# Mutating a nanobody against a Micrococcales transferase

A phenylalanine on a strand near the target's N-terminus marked one end of the binding site, which stretched from there to a set of loops rich in glycine and arginine. The target was a transferase from Micrococcales, possibly a single domain of it, and the binder was a 116-residue nanobody. Nobody measured binding: all structures and outcomes here came from computational prediction.

Target sequence: MPQRRRGKVEFENERGELVRYLEHENGGGFVSPQAHVPADAVVARGAFVEAGAVMAPGSRLGVGSWLDSGAVLGVGAEVRGSVHVGPGVRVGDGARIGSRVKIGANAVIAAGVRIPDDERIDDGARVDQESFTTAA

Starting nanobody: QVQLQESGGGLVQPGGSLRLSCAASGDIFDVMLMGWYRQSPGKQRELVATIDHDGIKYHVYSVKGRFTISRENAKNAWYLQMNSLKPEDTGVYYCHAMSEDDGESWGQGTQVTVSS

Residues are numbered sequentially along each chain, without an antibody numbering scheme. Each variant was built on the best design so far, called the reference, and compared with it.

## Y58I and E100R

With Y58I and E100R, predicted binding deteriorated sharply versus the reference. In CDR2, Y58 had rested against target F11 and F48 and hydrogen-bonded to target E50. In CDR3, E100 had formed a salt bridge with target R80 and a hydrogen bond with target S99.

The variant could not be placed reliably and was discarded. Isoleucine lacks a hydroxyl, and an arginine facing R80 would invite repulsion, but the two effects could not be separated.

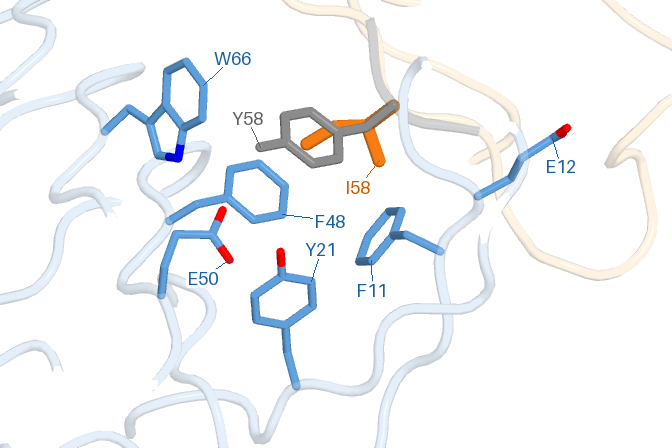
Y58I laid onto the earlier design's pose near target F11, F48 and E50, with the old side chain gray, the new one orange and target residues blue. The close-ups each come from a single predicted structure, whose polar contacts are dashed; a bond that most other predictions lack is treated as absent in the text.

## F29S and H53G

Together, F29S and H53G seemed to diminish predicted affinity severely. F29 in CDR1 had only grazed target R100, while H53 in CDR2 had packed against it. Both rings were now gone, and no dependable pose emerged. Either loss, or glycine's added flexibility, might have been responsible. Neither mutation was kept.

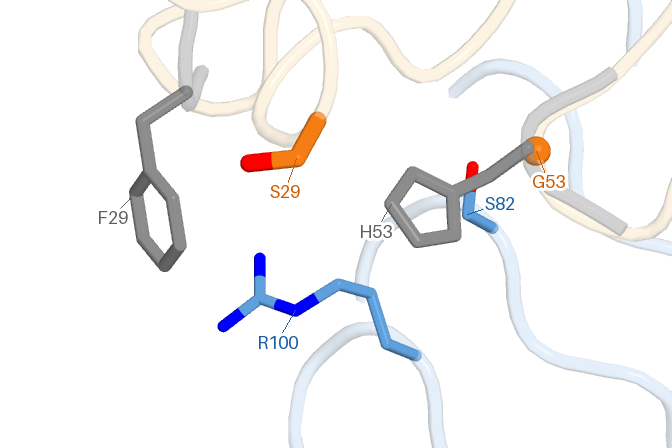
H53G and F29S laid onto the earlier design's pose beside target S82 and R100.

## D54Y

Under D54Y, modelled binding was essentially unaffected. The CDR2 aspartate had formed a salt bridge with target K102. Tyrosine instead packed against that lysine and hydrogen-bonded to the backbone of target R100 and V101, while binder H53 gained contact with target S82. These gains apparently offset the lost charge pair, and the reference stayed unchanged.

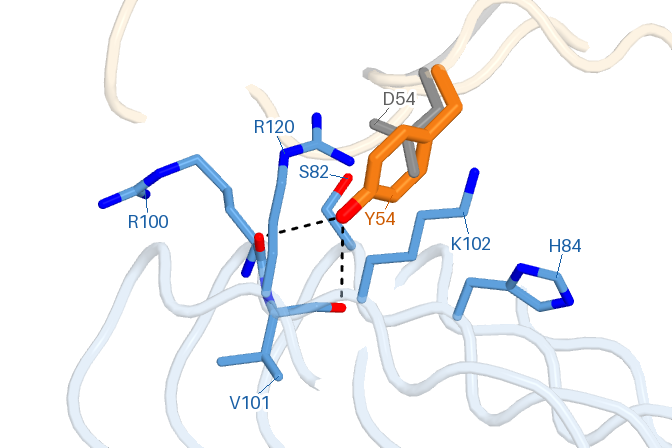
D54Y among target S82, R100, V101 and K102.

## H53A

The predicted interface with H53A was much poorer than the reference's. Alanine removed the ring that had lain against target R100, and the binder had no trustworthy placement. This single mutation suggested that the histidine mattered, and that its loss could have sufficed to undermine the earlier F29S/H53G pair. H53 stayed.

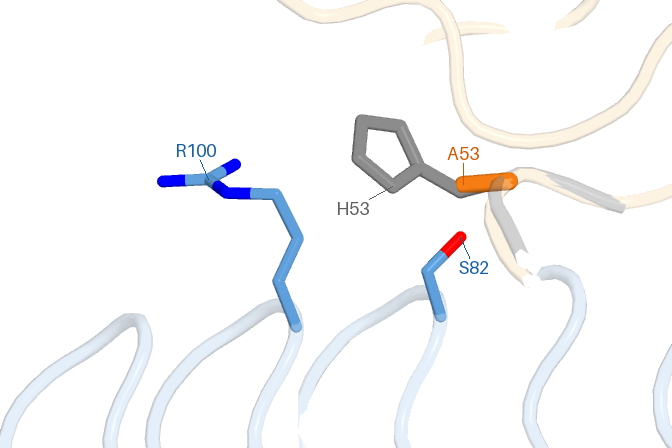
H53A laid onto the earlier design's pose beside target S82 and R100.

## F29Y

Predicted binding with F29Y improved. Where phenylalanine had hardly reached target R100, tyrosine packed against it and hydrogen-bonded to both R100 and target D118. A ring tipped with a hydroxyl plausibly suited this charged edge better than a purely hydrophobic one. This variant became the reference.

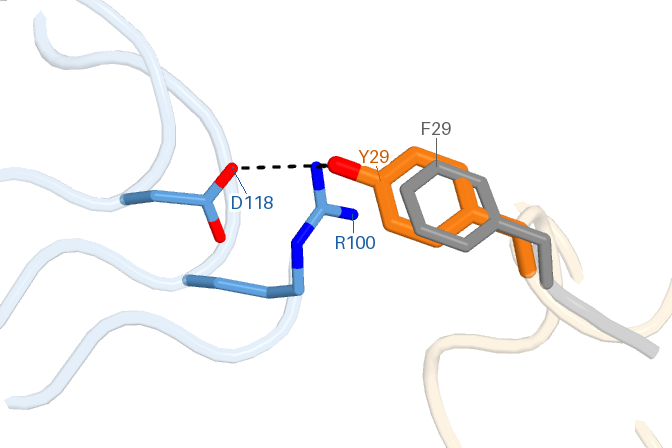
F29Y with target R100 and D118.

## D54L

With D54L, computed binding improved over the reference. Leucine gave up the salt bridge to target K102 and settled against target S82, V83, H84 and R100. Elsewhere, binder L33 met target V63 and binder D52 met target G64.

Since tyrosine had also replaced the aspartate without a net cost, the charge seemed dispensable, and a compact hydrophobic side chain may simply have fitted better. L54 was carried forward.

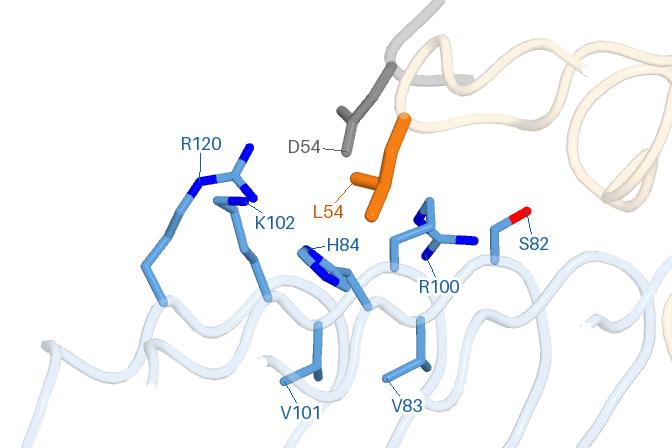
D54L near target S82, V83, H84, R100 and K102.

## I56V and M98Y

The pair I56V and M98Y seemed to cut predicted affinity drastically. I56 in CDR2 had touched target W66, and M98 in CDR3 had lain against target R45 and V63. No credible pose remained. Valine may have been too short, or tyrosine too bulky to replace a flexible methionine. Both were dropped without the cause being isolated.

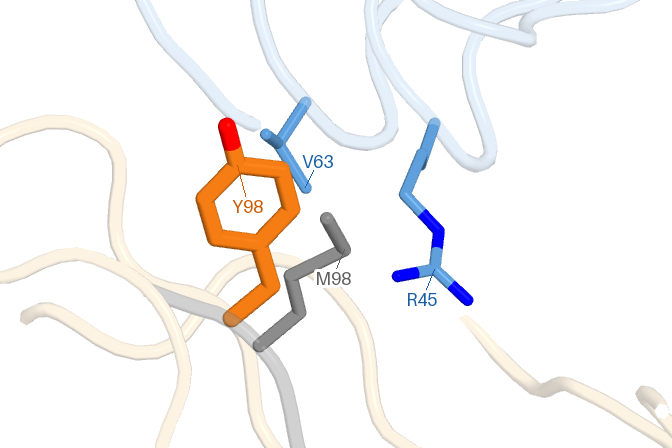
M98Y beside target R45 and V63.

## M32Q and D102E

Under M32Q and D102E, modelled binding was far worse. M32 in CDR1 had packed against target V63, G81 and S99, with a backbone hydrogen bond to S82. Glutamine only packed against G81 and S82. In CDR3, D102 had brushed target R45 and V63, whereas glutamate found no steady partner.

Binder D52 lost target G64, and binder H53 and L54 lost contacts with target S82, despite gains at binder K64 and E100. Making position 32 polar may have loosened the neighbouring CDR2, although D102E could have contributed. The pair was set aside.

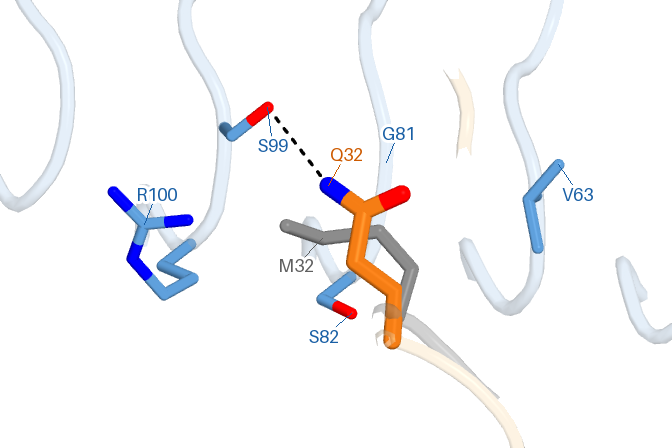
M32Q among target V63, G81, S82 and S99.

## H59F

H59F gave a predicted interface much worse than the reference's, with no reliable pose. H59 in CDR2 had formed a backbone-to-backbone hydrogen bond with target E12. Phenylalanine has the same backbone groups, so that contact did not explain the result. The histidine was retained.

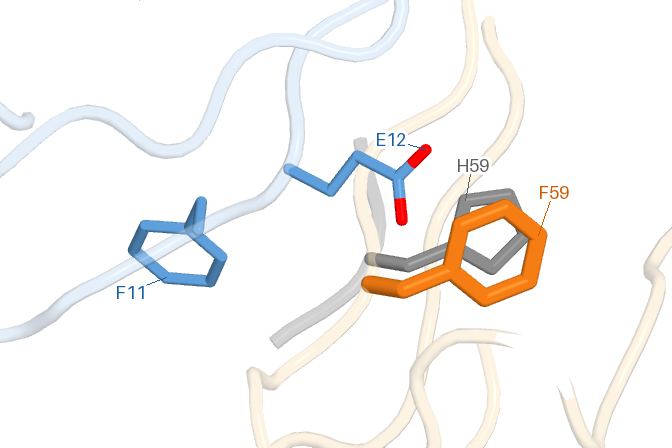
H59F next to target F11 and E12.

## Y29S

Predicted binding with Y29S held. Tyrosine had packed against target R100 and hydrogen-bonded to it, while serine scarcely touched it. This qualified the earlier gain from F29Y: the tyrosine's contacts appeared dispensable here, perhaps because binder L54 now also engaged R100. The reference kept Y29.

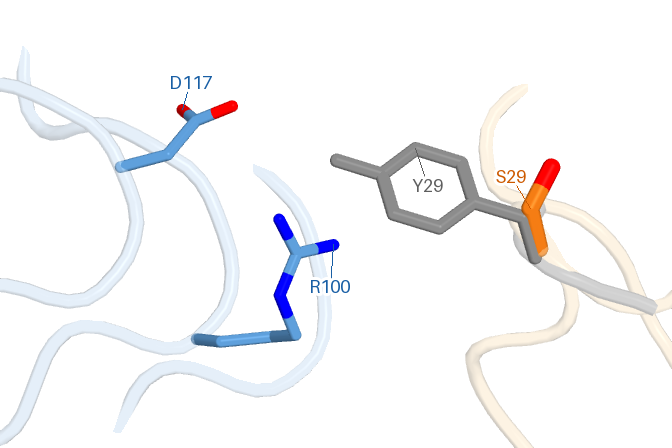
Y29S near target R100 and D117.

## D52N

With D52N, modelled binding improved over the reference. The CDR2 aspartate had merely rested against target G64. Asparagine hydrogen-bonded to that glycine's backbone and packed against target S82. Binder L33 also reached G64, and binder Y58 reached target Y21.

An amide can donate a hydrogen bond where a charged carboxylate cannot, which probably suited this exposed backbone. N52 joined the reference.

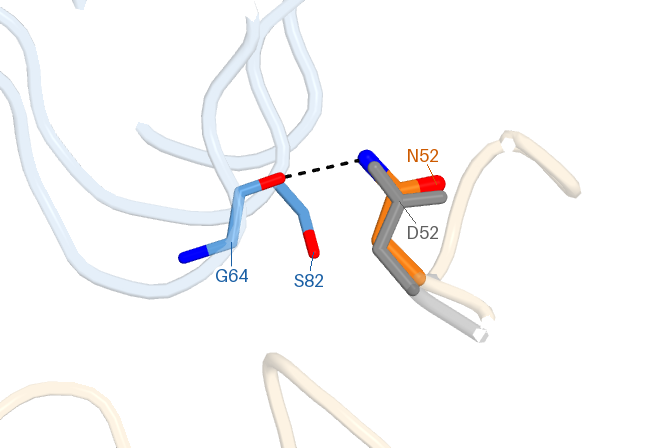
D52N with target G64 and S82.

## L54P

L54P seemed to diminish predicted affinity. Of leucine's partners, target S82, V83, H84 and R100, proline kept only S82, and binder N52 lost its own contact with that serine. The short, rigid ring probably could not cover the same surface and may have strained CDR2. Leucine stayed.

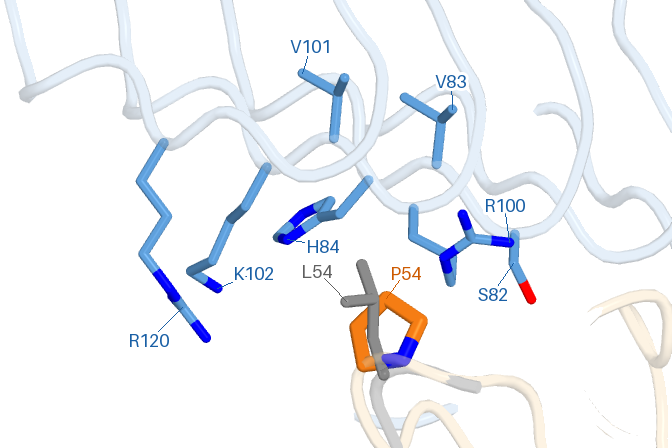
L54P near target S82, V83, H84 and R100.

## E100D

Under E100D, computed binding was about the same. Although shorter than glutamate, aspartate preserved the packing and salt bridge with target R80, along with hydrogen bonds to target S99 and the G81 backbone. Either acid apparently could reach these partners, and the reference retained E100.

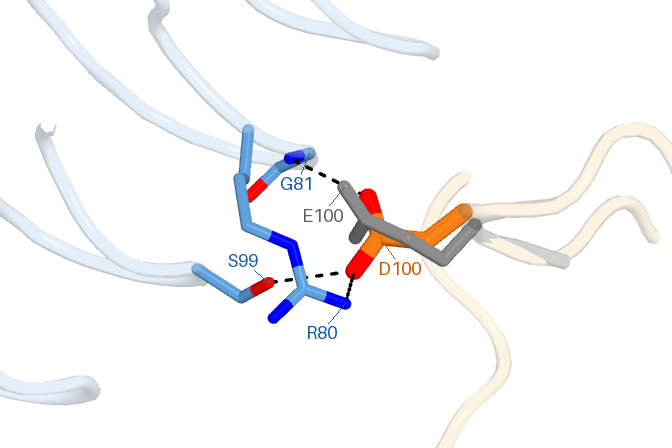
E100D with target R80, G81 and S99.

## E104Q

The predicted interface with E104Q was roughly as good as the reference's. The CDR3 glutamate had formed a salt bridge with target R45, which neutral glutamine only skimmed. Salt bridges exposed to water often contribute little, and this may have been such a case. The mutation was not adopted.

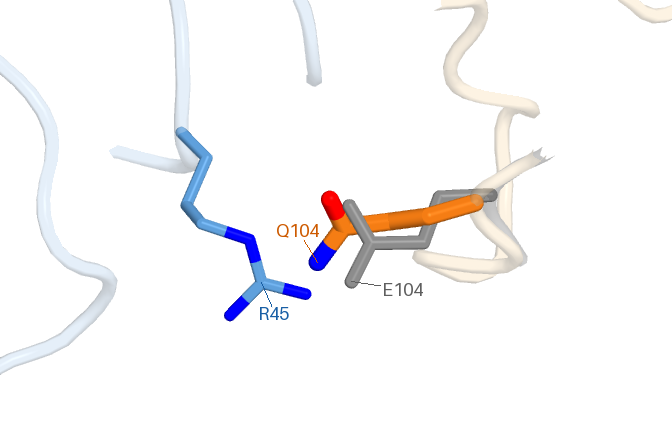
E104Q beside target R45.

## I56R and Y58T

Predicted binding with I56R and Y58T improved. I56 had contacted target E14, W66 and H84. Arginine instead lay against target F48 and W66 and formed a salt bridge with target E50. T58 kept tyrosine's packing against target F11 and F48, but lost its contacts with N13 and Y21 and its hydrogen bonds to E50 and W66.

Binder Y61 gained packing against target F11 and E12, and binder Y29 gained a backbone hydrogen bond to target R100, while binder K57 lost one to target E14.

Arginine suits a patch that combines aromatic rings with an acid, and the smaller threonine may have made room for it to take over E50. Neither mutation was tested alone, so the credit belonged to the pair. Both entered the reference.

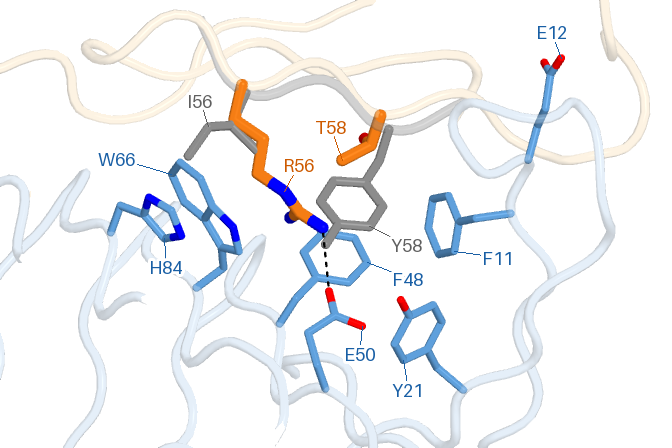
Y58T and I56R among target F11, F48, E50 and W66.

## E100D alongside R56 and T58

With E100D on this updated reference, modelled binding held steady. This time aspartate lost contact with target R80, salt bridge included, but kept the hydrogen bonds to target G81 and S99. Binder D30 gained a salt bridge with target R100, and binder M32 packed against the same arginine, while binder L33 lost target G46. The R80 salt bridge thus seemed replaceable, at least with these other shifts. E100 remained.

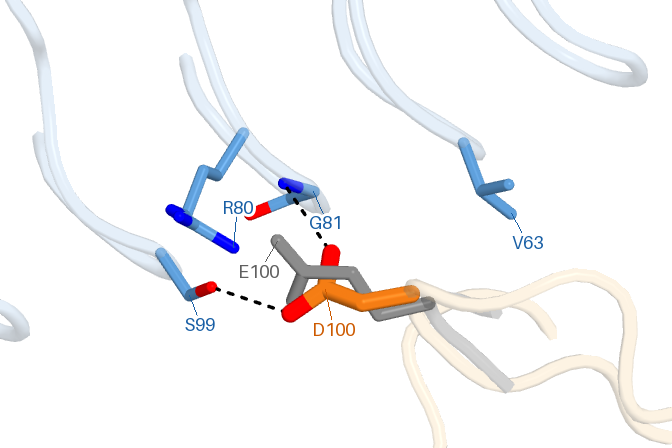
E100D near target V63, R80, G81 and S99.

## The final design and what the target favored

The best design carried F29Y, D52N, D54L, I56R and Y58T. It had a confidently modelled interface and was predicted to bind far better than the starting nanobody.

Final nanobody: QVQLQESGGGLVQPGGSLRLSCAASGDIYDVMLMGWYRQSPGKQRELVATINHLGRKTHVYSVKGRFTISRENAKNAWYLQMNSLKPEDTGVYYCHAMSEDDGESWGQGTQVTVSS

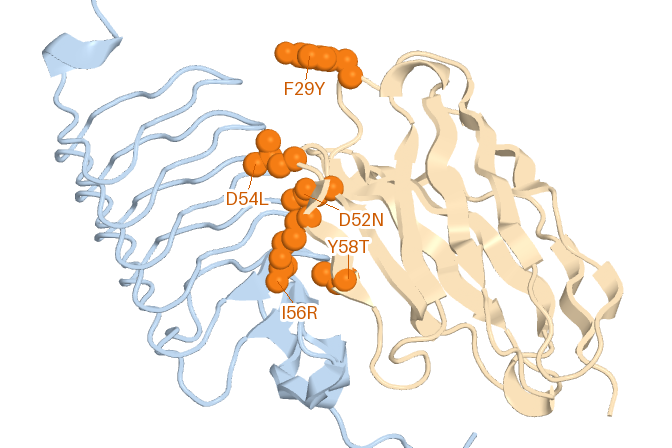
The whole final complex, with the target pale blue, the binder pale orange and side chains that differ from the start as orange spheres.

The predictions favored a binder centred on CDR2. It needed a neutral hydrogen-bond donor at 52 for the target's G64 backbone, histidine at 53 against target R100, and a compact hydrophobe such as leucine at 54 over target S82, V83 and H84. Arginine at 56 paired with threonine at 58 suited target F11, F48, E50 and W66. Alongside, binder H59 and Y61 bonded to the backbone of the target's E10–E12 strand, while binder L47 and V60 covered F11.

The modelled interface also favored keeping binder M32 and M98 against target V63, and an acid at 100 near target G81 and S99, although the evidence against other residue types there came only from paired mutations. Tyrosine at 29 helped initially but later appeared optional, and the salt bridges to target K102 and R45 seemed expendable.

The predictions argued against shrinking binder H53, placing proline at 54 or phenylalanine at 59, and against the combinations Y58I/E100R, I56V/M98Y and M32Q/D102E.